A tyrosine in a long loop, flanked by a valine and an aspartate, was the most distinctive residue of the site, where hydrophobic side chains mingled with acidic ones. The target was a DUF7661 domain-containing protein from Gammaproteobacteria.

Target sequence, possibly a single domain of the protein: MFIRLNVYGKAMSVERKQGEWLLYSESPTSMRVRVYDIVIPSDLHEFELGQYLADIYHEQASDQHPTVEYQK

Starting minibinder, 75 residues: NNAAAALAGLSPRERERYLFALRFNRITRKIKREVARRLGDTPSPEAERLFWRIFAQEHPELLAAYEELRREAQQ

Here is the predicted structure of the unmutated complex.
């Protein structure tokens, strides 16, 4: 199961696997790509992922994309 | 602020891991930008190897801590 987020306009997803949170970059035209340079603490709850990614990527905030939001 | 609220509900160990991850990710993002400057933005095994080589050269203690976190999570 992948938790989908819009991170300041960038489509991303997070998967819970083997006790870890794995982060991916989503693309409409290719397979999702593993983002290996970002660690998500394994003890975060699912509802905390959005704020965590908002903190990590905060410099990407813009007037058009001011927040991180969960997507269906 | 939301970071303070998120930390308030955490045990001391959970808080320590959260703060470590924030510091880790600041550093790894800077390294990824340097790799992109040298090799371009396209993901590749070569780019990933260079990333970890720079990380090991510049922040060996932080890399060792990251590897320990991964072992704990995979148990």
């Amino acid at each position: 199961m992948f938790i989908r987020l819009n991170v300041y306009g960038k489509a991303m997803s997070v998967e819970r696997k083997q006790g870890e949170w794995l982060l991916y970059s989503e693309s409409p035209t290719s397979m999702r790509v593993r983002v290996y340079d970002i660690v998500i603490p394994s003890d975060l709850h699912e509802f905390e992922l959005g704020q965590y990614l908002a903190d990590i990527y905060h410099e990407q905030a813009s007037d058009q994309h001011p927040t991180v939001e969960y997507q269906k | 602020n939301n970071a303070a609220a998120a930390l308030a509900g955490l045990s001391p160990r959970e808080r320590e891991r959260y703060l470590f991850a924030l510091r880790f990710n600041r550093i790894t993002r800077k390294i990824k930008r340097e790799v992109a400057r040298r090799l371009g933005d396209t993901p590749s095994p070569e780019a990933e190897r260079l990333f970890w080589r720079i990380f090991a050269q510049e922040h060996p203690e932080l890399l060792a801590a990251y590897e320990e976190l991964r072992r704990e999570a995979q148990q």

All structures and binding outcomes described here were computed, and none came from an assay. Each candidate carried one edit to the binder and was compared with the incumbent, the best design so far. The first incumbent was the starting design, which could not be placed on the target with confidence.

According to the model, F24D likely diminished binding. It exchanged an aromatic ring in the binder's second helix for a short, negatively charged side chain. Neither version had a reliable placement, so repulsion from the acidic site was only a possible explanation.

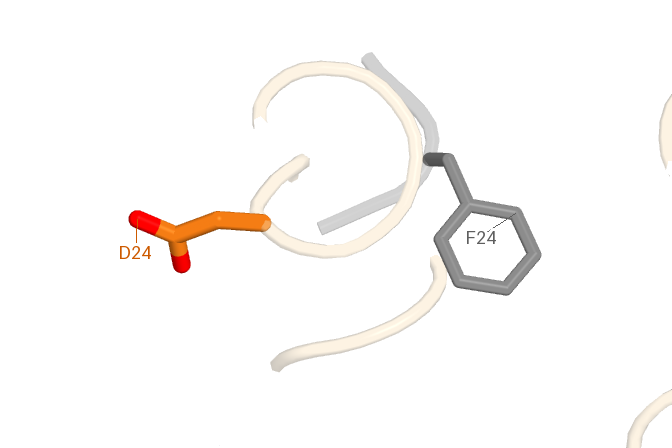
F24D, with the old binder laid onto the new pose and no target residue near enough to draw; close-ups show the old side chain in gray, the new one in orange and target residues in blue. In every panel, a dashed line is a polar contact in that particular model; the discussion ignores those that don't recur across predictions.

The predicted effect of N25V on binding was unfavorable. Valine removed an amide able to donate and accept hydrogen bonds from the second helix, but the binding geometry was too uncertain to identify a lost partner.

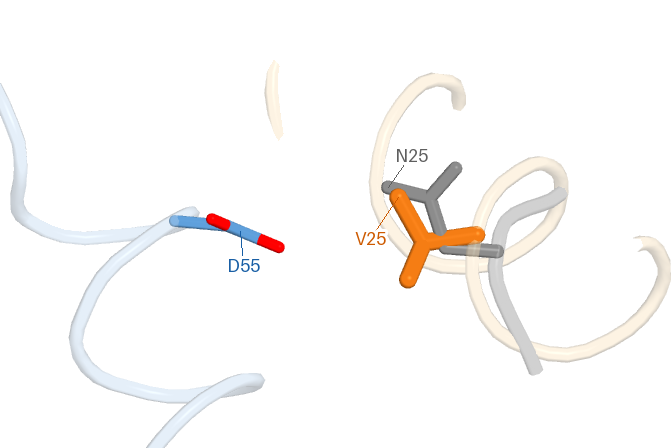
N25V near target D55, with the old binder laid onto the new pose.

The modelled interaction of the T28K candidate lost strength against the incumbent. A long, positive side chain in the second helix did not help, despite the site's acidity. There were no trustworthy contacts to explain why.

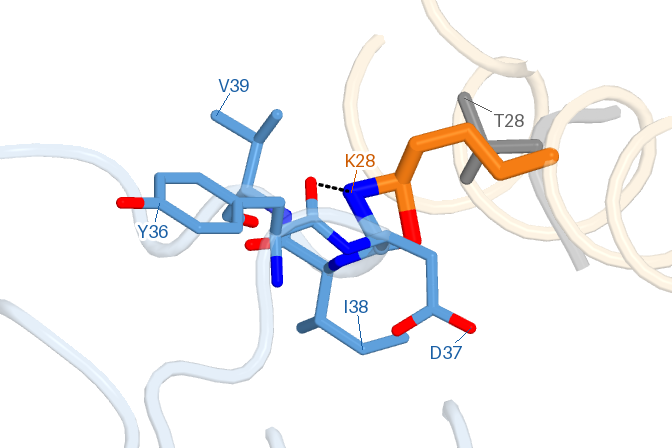
T28K with target Y36, D37, I38 and V39.

The N2Q candidate was predicted to bind about as well as the incumbent. The edit lengthened an amide side chain in the binder's N-terminal loop by one carbon and left the placement unresolved.

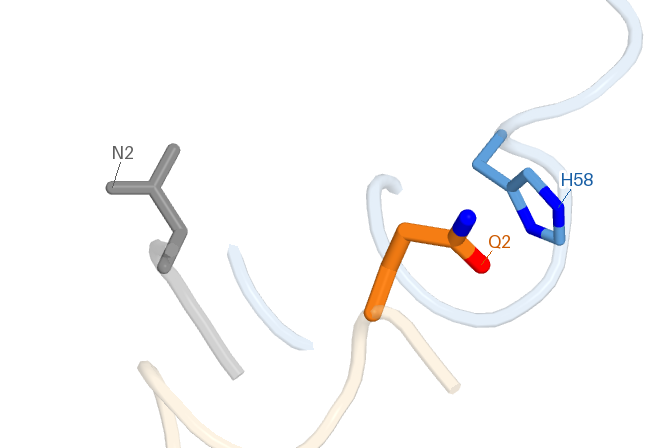
N2Q near target H58, with the old binder laid onto the new pose.

All told, the K32V candidate was expected to bind more weakly. Removing a positive charge from the second helix may have reduced attraction to the acidic site, although neither version settled into a dependable pose.

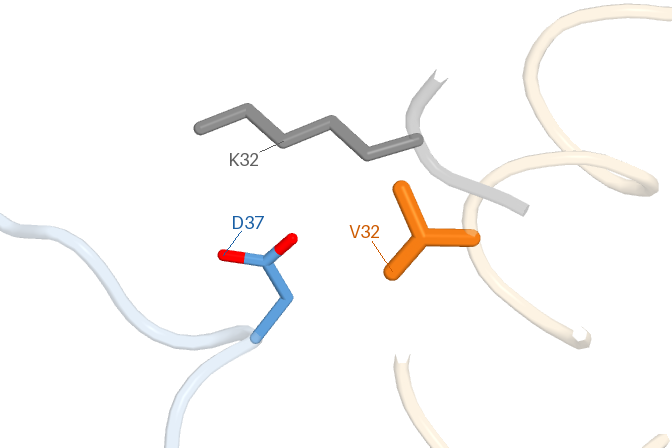
K32V with target D37.

By the model's account, N2Y likely had no effect on binding. An aromatic ring did no more for this loop position than glutamine had, and the placement stayed uncertain. The starting design remained the incumbent.

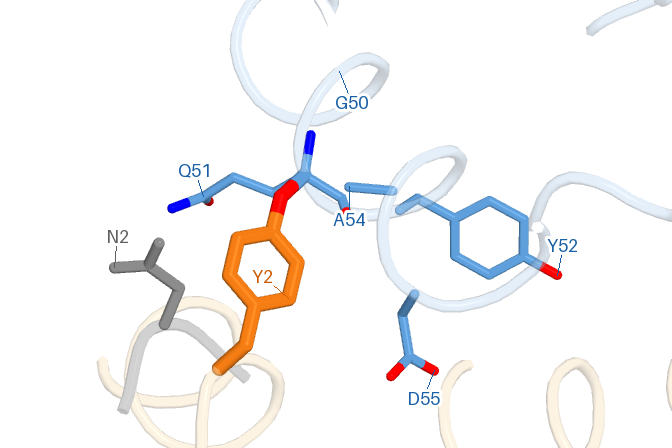
N2Y with target G50, Q51, Y52, A54 and D55.

The computed effect of Q74R on binding was favorable, and the edit was carried forward. The binder now had a defined placement, with the arginine in its C-terminal loop just grazing target Q18 and E20. Attraction to the glutamate was plausible, but such light contact did not fully explain the gain.

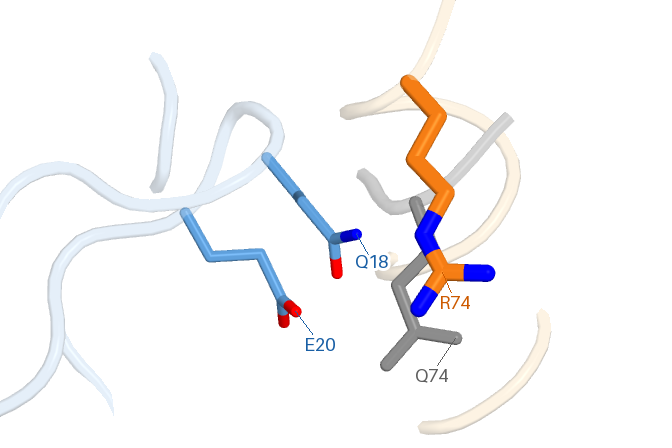
Q74R with target Q18 and E20.

With L69Y, the predicted interaction gained strength, making L69Y/Q74R the incumbent. The leucine in the fourth helix had lacked a steady target partner, whereas the longer tyrosine rested against target V39. Binder A21 also met that valine, and binder W52 met target Y36. The added nonpolar contact apparently outweighed two losses: a hydrogen bond from binder Y18 to target D55, and the contact of binder R29 with target I38.

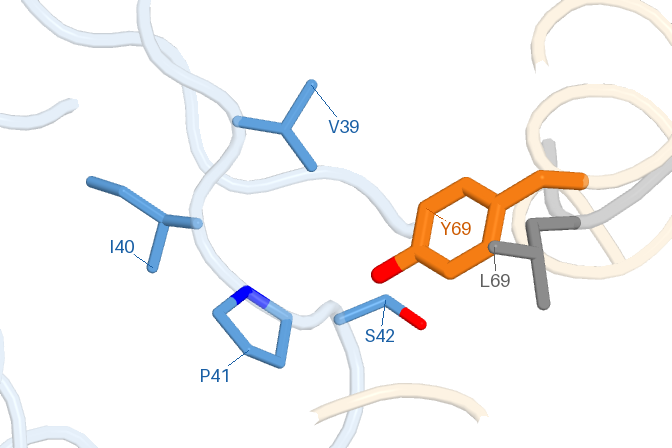
L69Y with target V39, I40, P41 and S42.

For Y18I, the modelled interface bound worse. The tyrosine in the second helix had spanned target P41, L44 and Y52, while isoleucine reached only the proline. Binder R29 regained target I38, but the shorter, branched side chain at position 18 probably left too much of a hydrophobic patch uncovered.

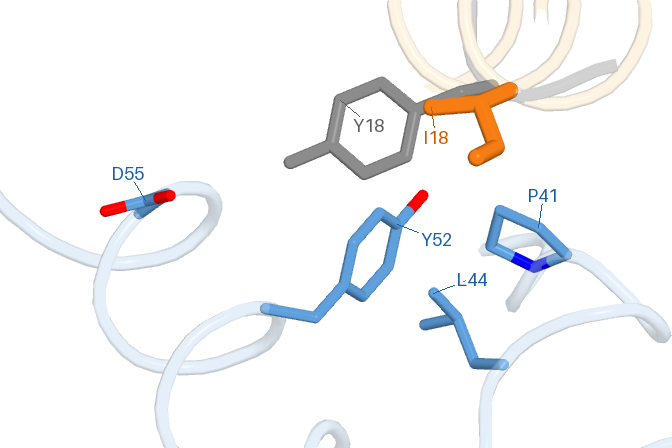
Y18I with target P41, L44, Y52 and D55.

Overall, the F24P candidate was predicted to bind far more weakly. The phenylalanine had lain against target V39, and with proline the binder could no longer be placed reliably. Like aspartate earlier, proline removed the aromatic ring. Lacking a backbone amide hydrogen, it probably disturbed the second helix as well.

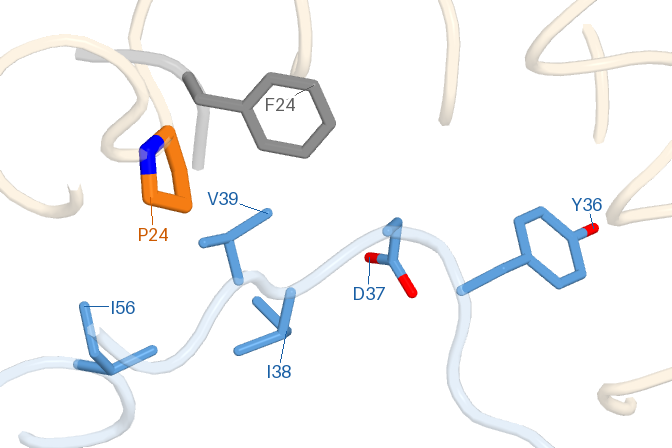
F24P laid onto the earlier design's pose, with target Y36, D37, I38, V39 and I56.

The model indicated that R74N likely diminished binding. In this incumbent, the binder's arginine lay against target E20 and formed a salt bridge with it. Short, neutral asparagine lost both interactions and only brushed target Q18. Together with the earlier glutamine, this suggested that an amide was a poor substitute for a long, positive side chain here.

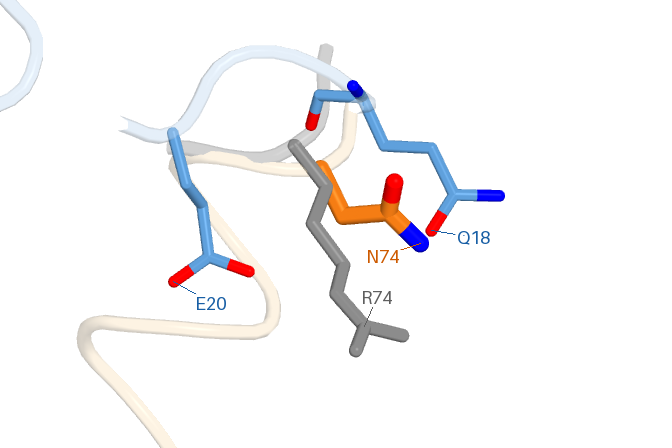
R74N with target Q18 and E20.

For E48A, the predicted effect on binding was unfavorable. The glutamate in the binder's third helix had leaned on target Y36, which alanine scarcely reached. Charged side chains also offer packing surface, and losing that surface likely mattered here.

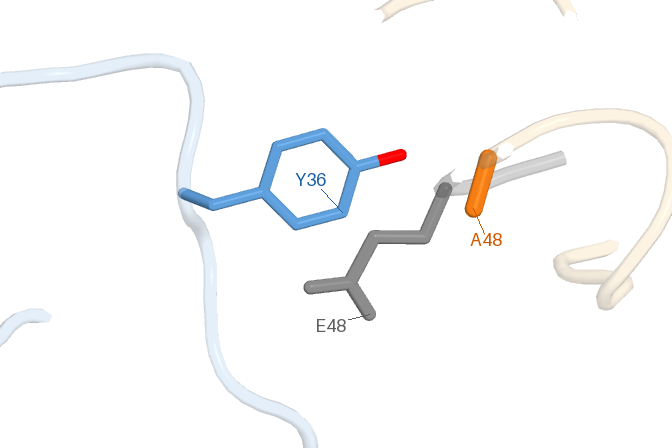
E48A with target Y36.

The computed interaction of the Y18F candidate lost strength against the incumbent. Although only a hydroxyl was removed, the ring gave up target P41 and L44 and retained just target Y52. Binder R74 also lost its packing against target E20. The hydroxyl had no hydrogen bond to the target in the incumbent, so it may instead have influenced how the ring sat.

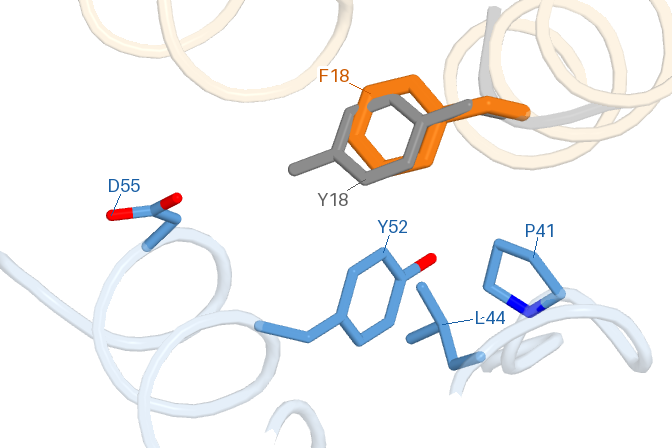
Y18F with target P41, L44, Y52 and D55.

With Y66D, the interface was predicted to bind worse. The tyrosine in the fourth helix had covered part of target V39, a nonpolar partner that aspartate hardly touched. Binder A21 also left that valine, and binder R74 lost its packing against target E20. Binder Y18 and R29 recovered their contacts with target D55 and I38, respectively, but covering the valine appeared to be worth more.

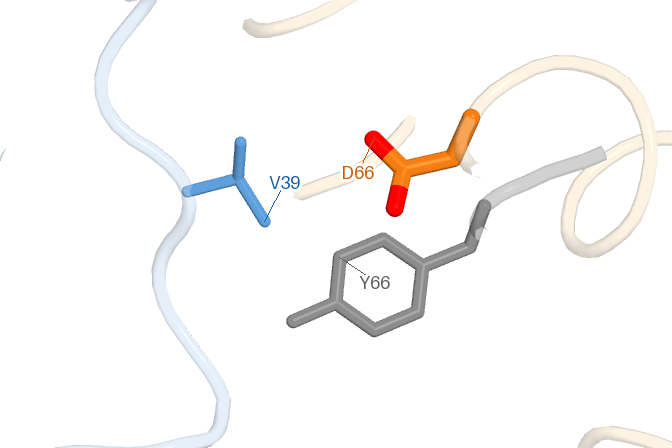
Y66D with target V39.

All told, the T28G candidate was predicted to bind far more strongly, and T28G/L69Y/Q74R became the incumbent. Threonine had pressed against target D37 and hydrogen-bonded to its backbone, whereas glycine made only glancing contact. Binder F24 now reached that aspartate, while binder W52 lost target Y36. Removing the side chain may have let the second helix sit closer to the target loop, a reading consistent with lysine's poorer showing at this position.

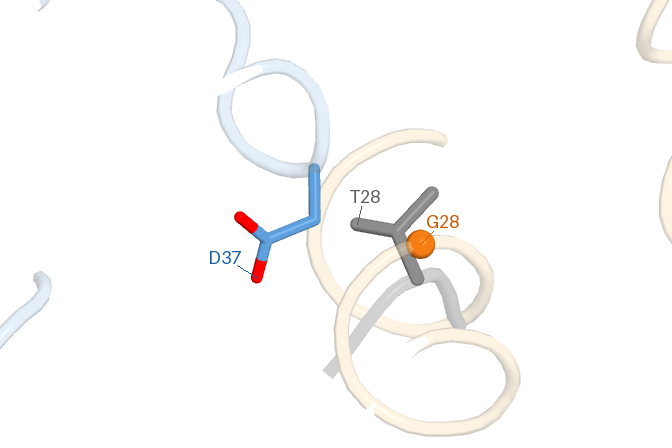
T28G with target D37.

From what the model said, P43E likely left binding unchanged, and it was not kept. Proline and glutamate in this binder loop both rested on target V33. A new hydrogen bond from the backbone of binder T42 to target Y36 brought no evident advantage.

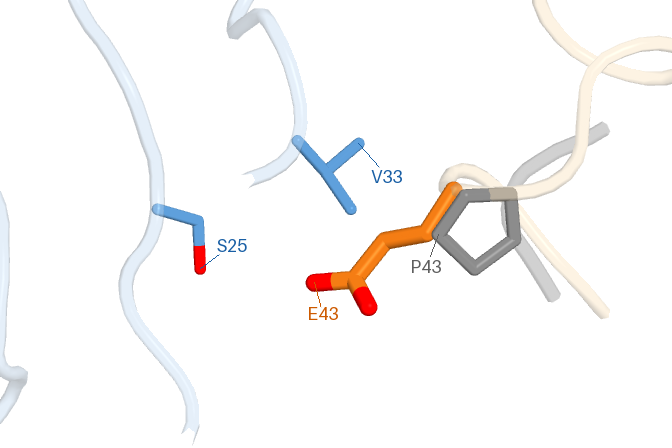
P43E with target S25 and V33.

The modelled effect of A73V on binding was favorable, and the edit joined the incumbent. Alanine in the fourth helix had only skimmed target Q18, G19, E20 and S42, while the bulkier valine sat against that serine. Binder Y69 gained a hydrogen bond to the backbone of target S42. Binder Q75 made a backbone-to-backbone hydrogen bond with target Q18 and lay against target G19. Filling a small gap may thus have steadied the binder's C-terminal end.

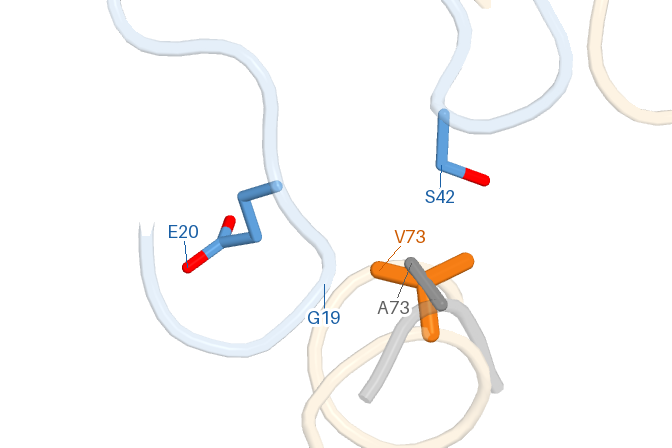
A73V with target G19, E20 and S42.

The predicted interaction of the Y18R candidate roughly kept the strength of the incumbent, which stayed in place. Arginine retained target P41 and L44, gave up target Y52 and formed a salt bridge with target D43. Meanwhile, binder R17 lost its own bridge to that aspartate, and binder A21 lost target V39, so the gain and losses seemed to cancel. Unlike isoleucine and phenylalanine, arginine still spanned both the proline and the leucine, which may explain why it was tolerated.

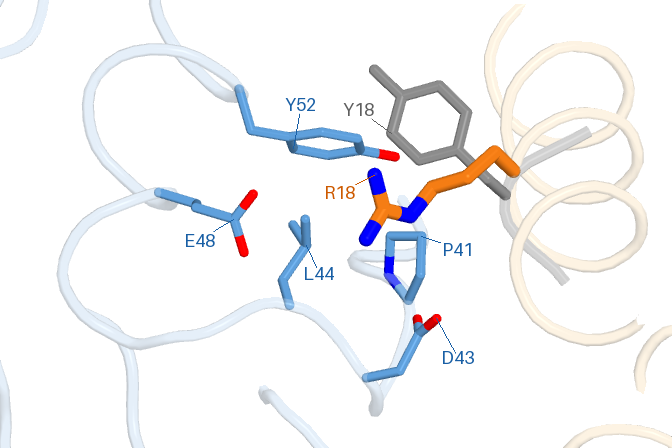
Y18R with target P41, D43, L44, E48 and Y52.

The best design of the series was T28G/L69Y/A73V/Q74R. It ranked far above the start in predicted binding, and its interface was modelled with confidence.

Final sequence: NNAAAALAGLSPRERERYLFALRFNRIGRKIKREVARRLGDTPSPEAERLFWRIFAQEHPELLAAYEEYRREVRQ

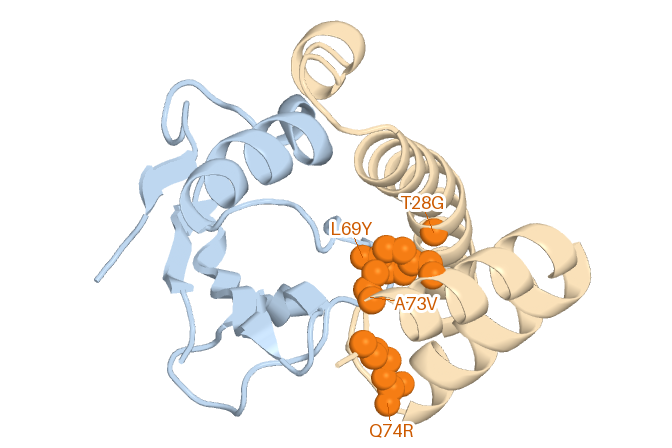
The whole final complex, with the target in pale blue, the binder in pale orange and the side chains that differ from the start as orange spheres.

The predictions favored a binder that surrounded target V39 with nonpolar surface, supplied by aromatic F24, Y66 and Y69 and by small A21. Binder position 18 did best with a side chain spanning target P41 and L44, either tyrosine or arginine. Glycine was preferred at binder position 28, beside target D37, and valine at binder position 73, against target S42.

Polar contacts bordered this core. Binder N25 hydrogen-bonded to target Y52 and the backbone of target V39, and binder R29 to the backbone of target I56. Binder R17, K32 and R70 formed salt bridges with target D43, D37 and E20, respectively, with binder R74 also lying against that glutamate. Binder E48 and F51 covered target Y36. The roles of binder R17, A21, R29, F51 and R70 rested on modelled contacts alone, since those positions were never edited.

The predictions disfavored aspartate in place of the aromatic rings at binder positions 24 and 66, isoleucine or phenylalanine at 18, and lysine or threonine at 28. They also argued against giving up the binder's amide at 25, its positive charges at 32 and 74 or its reach at 48, and especially against proline at 24, within the helix that lay along the target loop.